Student: The target is a cupin domain-containing protein from a Chloroflexota bacterium: MAEGELREIAVIKRDQVTQGESSGAMTRLGAISADSVGSEGLFMGVSRLPPGQRSSSHLHTNCESSLYVSAGRGRFLSGPRLDHIAPIEPGDFIFVPPNAPHAVANDGDVDLVLIVARTAQHELVEAYEPVPIG

The starting binder is a nanobody, numbered sequentially rather than by an antibody scheme: QVQLQESGGGLVQAGGSLRLSCAASGNISSILRMGWYRQAPGKEREFVAGIDDGGTYYADSVKGRFTISRDNAKNTVYLQMNSLKPEDTAVYYCAATFLLRVEPYWGQGTQVTVSS

This is the structural model for those sequences.
Amino acid sequence: MAEGELREIAVIKRDQVTQGESSGAMTRLGAISADSVGSEGLFMGVSRLPPGQRSSSHLHTNCESSLYVSAGRGRFLSGPRLDHIAPIEPGDFIFVPPNAPHAVANDGDVDLVLIVARTAQHELVEAYEPVPIG
Amino acid sequence: QVQLQESGGGLVQAGGSLRLSCAASGNISSILRMGWYRQAPGKEREFVAGIDDGGTYYADSVKGRFTISRDNAKNTVYLQMNSLKPEDTAVYYCAATFLLRVEPYWGQGTQVTVSS
Repeated sequence: MAEGELREIAVIKRDQVTQGESSGAMTRLGAISADSVGSEGLFMGVSRLPPGQRSSSHLHTNCESSLYVSAGRGRFLSGPRLDHIAPIEPGDFIFVPPNAPHAVANDGDVDLVLIVARTAQHELVEAYEPVPIG
Repeated sequence: QVQLQESGGGLVQAGGSLRLSCAASGNISSILRMGWYRQAPGKEREFVAGIDDGGTYYADSVKGRFTISRDNAKNTVYLQMNSLKPEDTAVYYCAATFLLRVEPYWGQGTQVTVSS
């Protein structure tokens, strides 16, 4: 018989001390993950980009990601030349399929704060050099 | 649960220099970034400078004139303001940014006035 084990609910407090990972100017943290709460399928985290900064250009080979803009404003760049430009602002949702080149830029005066959910515990990230114009 | 104590504001003539300090206390181990914002009369608060483990960041209007630095032993951030102009006149606010918390903590502000 399954031992009627009840997995405890975990609350990750907003003031909790946690180390993020940096990628250029962007800092990331998995708040809900296998490493943090022992989740089996769920990942939900946060990415922050300081004012005036841009993320590296990259793609994820192994997962779908969704993003929610909780603060700040900027541009989401996509396409093989990273020239498809979508403005983003608080309340917006963004879907990133696997193997889609992208970057994000913070055009505002506050951190751009993105809540991230994805289908994998760990992204397999590849740097991406935009296709030259011409 | 973070308190920010600003100091160093005042009156200075154009071309002069001023150094602002912001000491952080409380739950400081969670702070991702510290920085400075300013608000001139009738204007919105704007970013001035920030510092974290990844580096320093500046608004275009202050690049080359202002330098942000920190002393981790004192949990204090400094803004060295050189070549001050009348348009730098504003209340300067220290801000502490957290990784998970959306809103920063703000200091009370310190007035900087640059006379002609």

Where does it sit?

Tutor: Across several target strands and their neighbouring loops. In CDR3, the backbone of binder residues Phe98, Leu99 and Arg101 hydrogen-bonds to target Arg48, while Leu99 and Leu100 cover target Leu29 and Val46. Binder Arg33 forms a salt bridge with target Asp111, Tyr57 rests on target Pro50 and Gln53, and framework residues Tyr37 and Phe47 meet target Asp109. All structures and effects here come from comparing computer predictions, not from measurements.

Student: With that design as the reference, what do T97L, F98W and V102M do in CDR3?

Tutor: Predicted binding is much weaker. Binder Thr97 and Val102 only graze the target, while Phe98 bonds to target Arg48. All three side chains grow, which might crowd the loop, but the variant has no reliable pose to inspect.

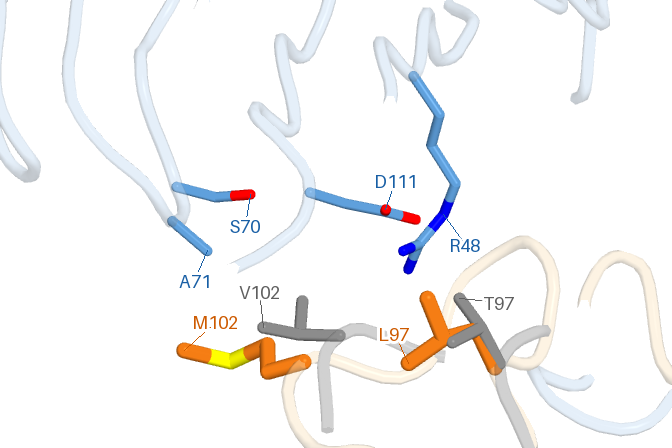
V102M and T97L, overlaid on the earlier pose near target Arg48, Ser70, Ala71 and Asp111, with old side chains gray, new ones orange and target residues blue. Each close-up shows one of several predicted models, with close polar atoms joined by dashes; the text goes by what most predictions agree on, which may be fewer bonds.

Student: How about S30G in CDR1, Y57W in CDR2 and V102F?

Tutor: They underperform badly in silico, leaving the placement uncertain. Of the three original residues, only Tyr57 has a substantial contact, and tryptophan may fit less well against target Pro50 and Gln53.

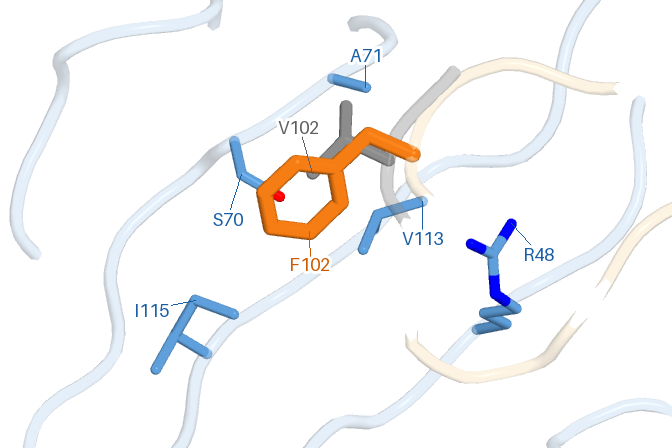
V102F beside target Arg48, Ser70, Ala71 and Val113.

Student: And N27Y, D52E and Y105A, one in each CDR?

Tutor: That step is predicted to weaken binding sharply. Binder Asn27 hydrogen-bonds to the backbone of target Asp15, and a long aromatic side chain may not reproduce that. The other two positions make only marginal contact, and no dependable pose emerges.

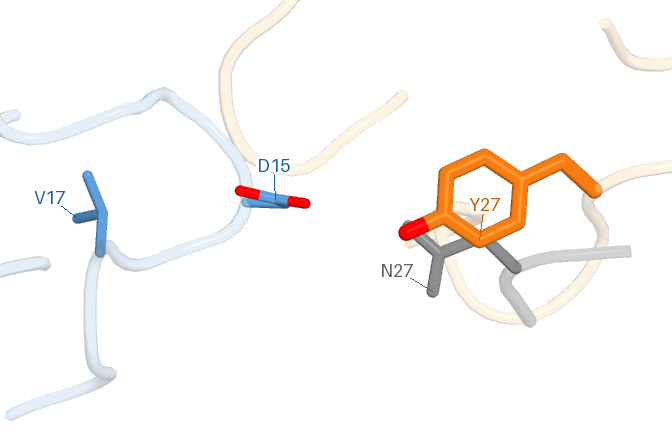
N27Y near target Asp15 and Val17.

Student: What about L32F in CDR1 with F98Y?

Tutor: Predicted binding is weaker. Binder Leu32 lies against target Thr27, where a ring needs more room, and Tyr98 adds a hydroxyl. With the pose unresolved, either could be responsible.

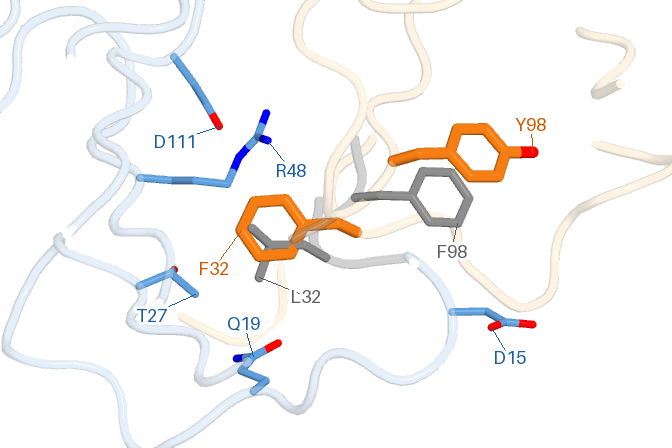
L32F and F98Y with target Asp15, Gln19, Thr27 and Arg48.

Student: Next, T97N and L99E?

Tutor: The pair underperforms by a wide margin in silico and cannot be placed with confidence. Binder Leu99 nestles among target Thr27, Leu29, Val46 and Arg48. Burying a carboxylate on that largely nonpolar patch is plausibly costly, even with an arginine nearby.

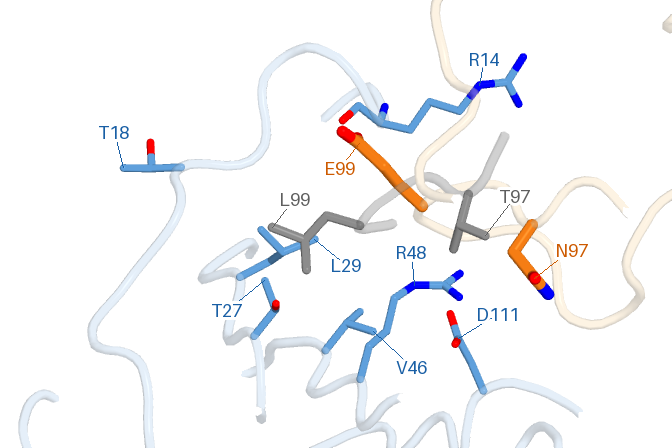
L99E and T97N among target Thr27, Leu29, Val46, Arg48 and Asp111.

Student: What happens with F98D and V102P?

Tutor: They are predicted to weaken binding. Aspartate replaces a ring with a charge, and proline restricts the backbone. Either might disturb the loop's bonds to target Arg48, though no firm pose confirms it.

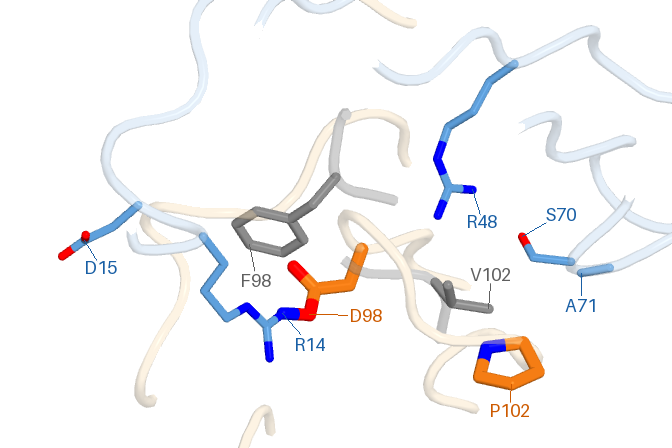
F98D and V102P near target Arg14, Arg48, Ser70 and Ala71.

Student: Then S29V and R33L in CDR1, plus V102D?

Tutor: Predicted binding is far weaker, and the docking is uncertain. Binder Ser29 and Val102 make little contact, whereas Arg33 pairs with target Asp111. Leucine cannot form that salt bridge, making it one suspect.

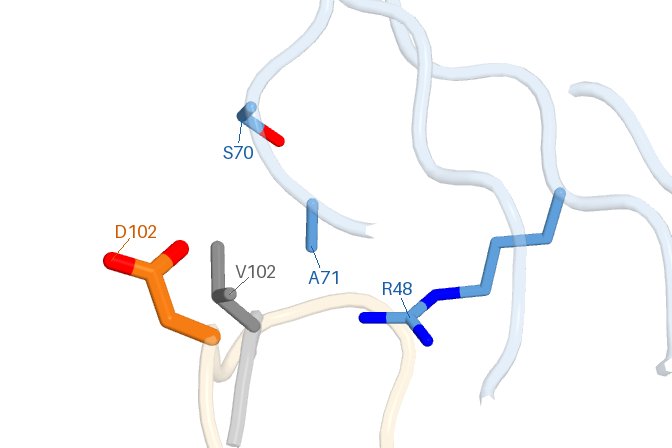
V102D, overlaid on the earlier pose, beside target Arg48, Ser70 and Ala71.

Student: Suppose V102D comes with D52K and L100T instead?

Tutor: That also underperforms heavily in silico, with no trustworthy pose. Binder Leu100 fits against target Arg14, Leu29 and Val46, and the shorter, polar threonine would probably cover less. D52K also reverses a charge near target Pro50.

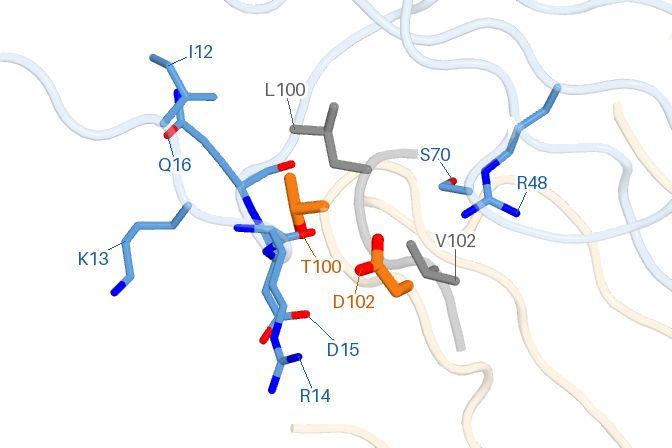
L100T and V102D, overlaid on the earlier pose, near target Arg14, Asp15, Arg48 and Ser70.

Student: And F98D, L100T and Y105L together?

Tutor: They are predicted to weaken binding greatly. Two nonpolar residues in the contacting stretch of CDR3 turn polar, while Tyr105 only brushes target Asp15. The model again finds no clear placement, so the reference is still the starting design.

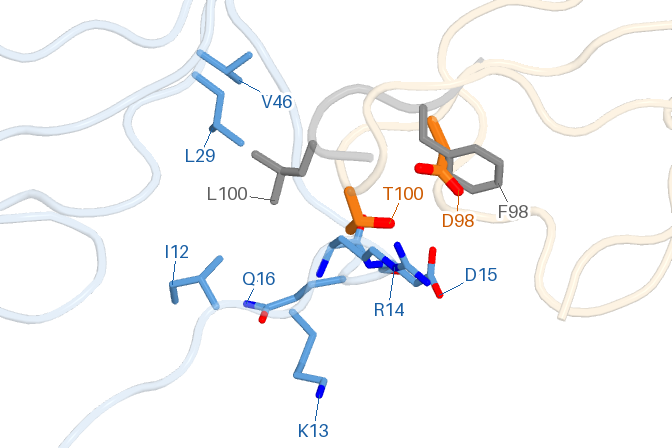
L100T and F98D near target Arg14, Asp15, Leu29 and Val46.

Student: What do G54R in CDR2 and R101T in CDR3 do?

Tutor: Predicted binding is stronger, and this becomes the reference. Where glycine has no steady contact, Arg54 reaches target Ser22 and Ala25 and hydrogen-bonds to the backbone of Gly24. Thr101 keeps the backbone bond to target Arg48 and removes a positive charge beside target Arg14, probably easing repulsion. Either change could account for the gain. Elsewhere, the framework engages target Asp109 more closely and Val102 settles on target Ala71, although Leu32 and Leu99 lose target Thr27, and Leu99 also leaves Val46.

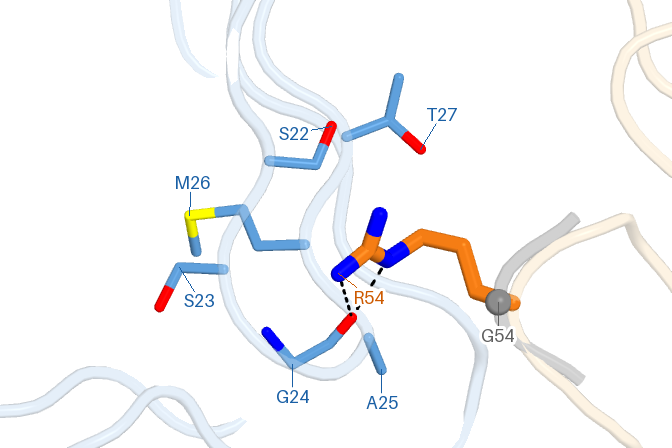
G54R beside target Ser22, Gly24 and Ala25.

Student: From there, R54E, T101Y and V102W?

Tutor: The variant falls far short of the reference in silico and has no convincing pose. It gives up the arginine that reaches target Gly24 and puts two large rings side by side, one replacing the valine against target Ala71. Crowding is possible but unproven.

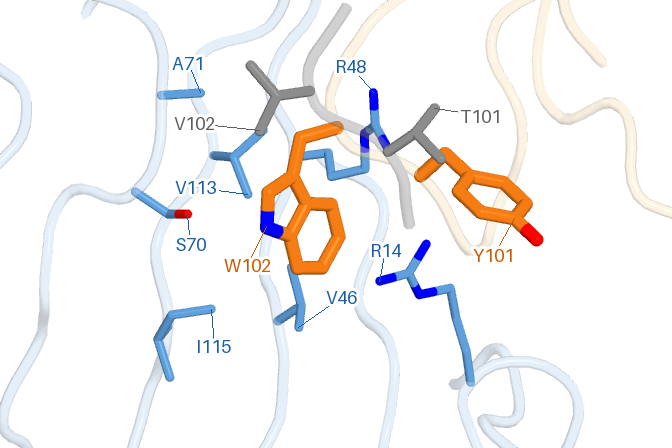
V102W and T101Y near target Arg14, Arg48, Ser70 and Ala71.

Student: What about T97V, L99M and V102N?

Tutor: These are predicted to strengthen binding, and all are carried forward. Val97 stays marginal, and Met99 keeps leucine's contacts with target Leu29 and Arg48. Asn102 stays against target Ala71 and adds hydrogen bonds to Ser70, including its backbone. A small neutral amide seems to suit this spot, though the changes are not tested separately.

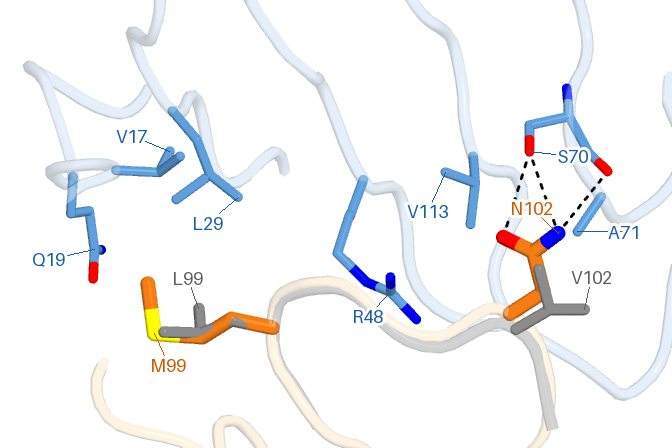
V102N and L99M with target Leu29, Arg48, Ser70 and Ala71.

Student: Now R54E and T101Y again, with Y105K?

Tutor: This variant outperforms the reference in silico and replaces it. Tyr101 keeps the bond to target Arg48 and lies against Arg14 and Asp15, without arginine's like charge. Glu54 retains target Ser22 but loses the Gly24 bond, and position 105 has no steady contact before or after. Met99 spreads onto target Thr27, Arg28 and Val46, while Tyr57 loses target Ala25 and Leu100 loses target Val17. The contrast with the earlier R54E and T101Y step casts suspicion on Trp102, although other positions differ too.

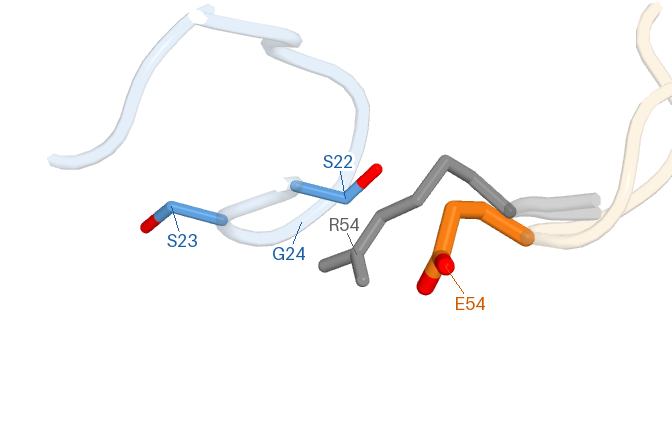
R54E beside target Ser22, Ser23 and Gly24.

Student: How do S29E and I31L in CDR1 fare with F98R?

Tutor: Predicted binding is much weaker, with no settled pose. Binder Ser29 and Ile31 make little or no contact, and Phe98 bonds through its backbone, so the contacts don't explain it. The ring may help shape CDR3.

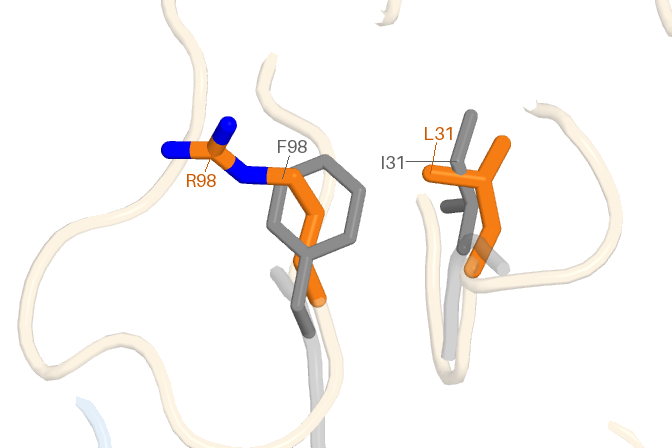
F98R and I31L, with no target residue close enough to draw.

Student: And F98L with M99I?

Tutor: They underperform severely in silico, and the placement is unreliable. Both remain nonpolar, but isoleucine branches next to the backbone and may not follow methionine across target Leu29 and Val46. Losing the Phe98 ring could matter as much.

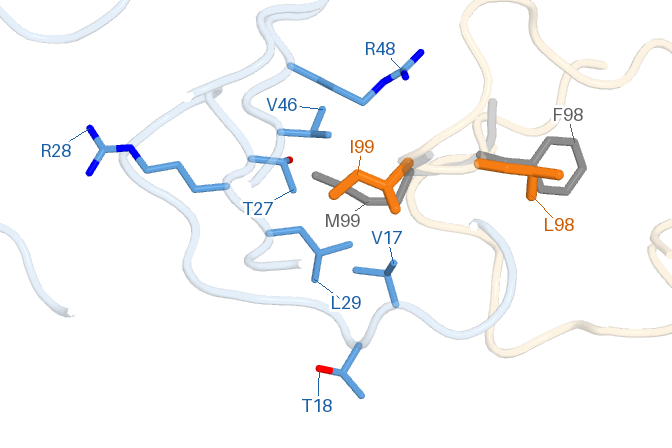
M99I and F98L near target Thr27, Arg28, Leu29, Val46 and Arg48.

Student: What about R33M, D52F and E54Y?

Tutor: That step is predicted to weaken binding substantially. Methionine cannot keep the salt bridge to target Asp111, and rings replace two acids near target Pro50 and Ser22. Without a credible pose, their effects can't be separated.

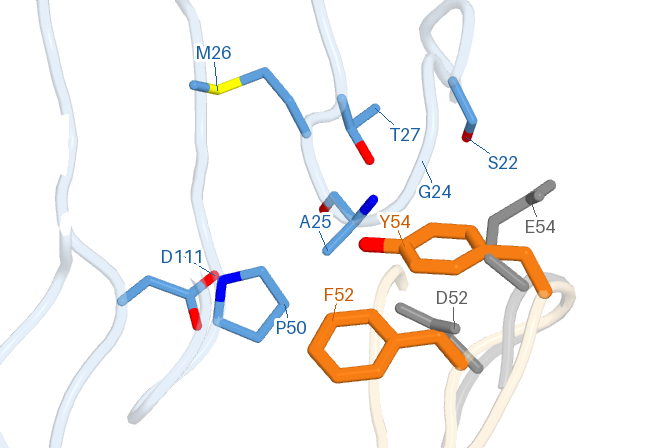
E54Y and D52F, overlaid on the earlier pose, near target Ser22, Ala25, Pro50 and Asp111.

Student: And S29H, V97K and M99W?

Tutor: Predicted binding is far weaker, and the pose is again in doubt. Binder Ser29 is peripheral, but Lys97 would bring a charge near target Arg48 and Asp111, and tryptophan may be too bulky for the patch Met99 fills.

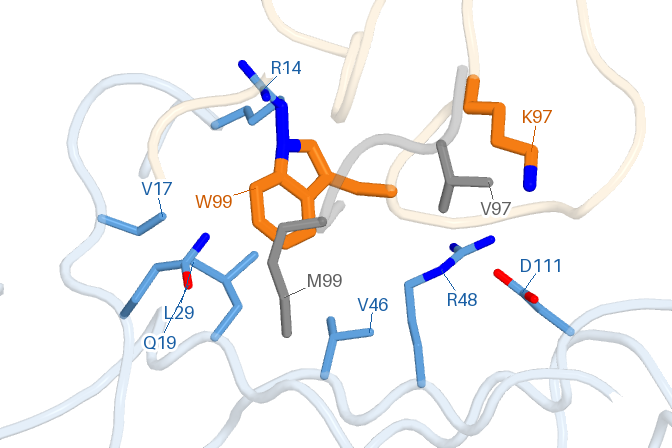
M99W and V97K near target Leu29, Val46, Arg48 and Asp111.

Student: Which design is best overall?

Tutor: The one carrying G54E, T97V, L99M, R101Y, V102N and Y105K. Its interface is confidently modelled, and its predicted binding is far stronger than the start's: QVQLQESGGGLVQAGGSLRLSCAASGNISSILRMGWYRQAPGKEREFVAGIDDEGTYYADSVKGRFTISRDNAKNTVYLQMNSLKPEDTAVYYCAAVFMLYNEPKWGQGTQVTVSS

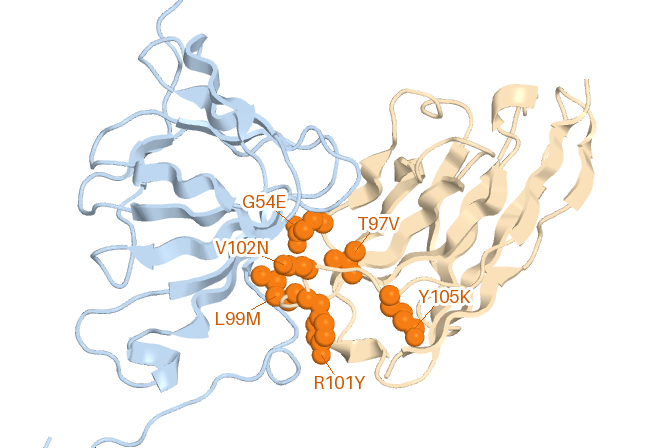
The final complex, target pale blue and binder pale orange, with side chains that differ from the start as orange spheres.

Student: So what does this target want from a binder?

Tutor: The predictions favor a CDR3 whose backbone bonds to target Arg48 through positions 98, 99 and 101. They favor flexible, nonpolar Met99 and Leu100 over target Leu29 and Val46, an uncharged residue such as Tyr101 beside target Arg14, and a small neutral hydrogen-bonder, Asn102, at target Ser70. Around that core, binder Arg33 pairs with target Asp111, Tyr57 covers target Pro50, and Tyr37 and Phe47 hold target Asp109. Position 54 reaches target Ser22 with a long side chain of either charge.

Avoid replacing Phe98 or Arg33, shortening Leu100, putting charge, a bulky ring or branching next to the backbone at 99, or placing large nonpolar residues, proline or aspartate at 102. Each appears only in underperforming variants, but always alongside other changes, so these cautions remain inferences.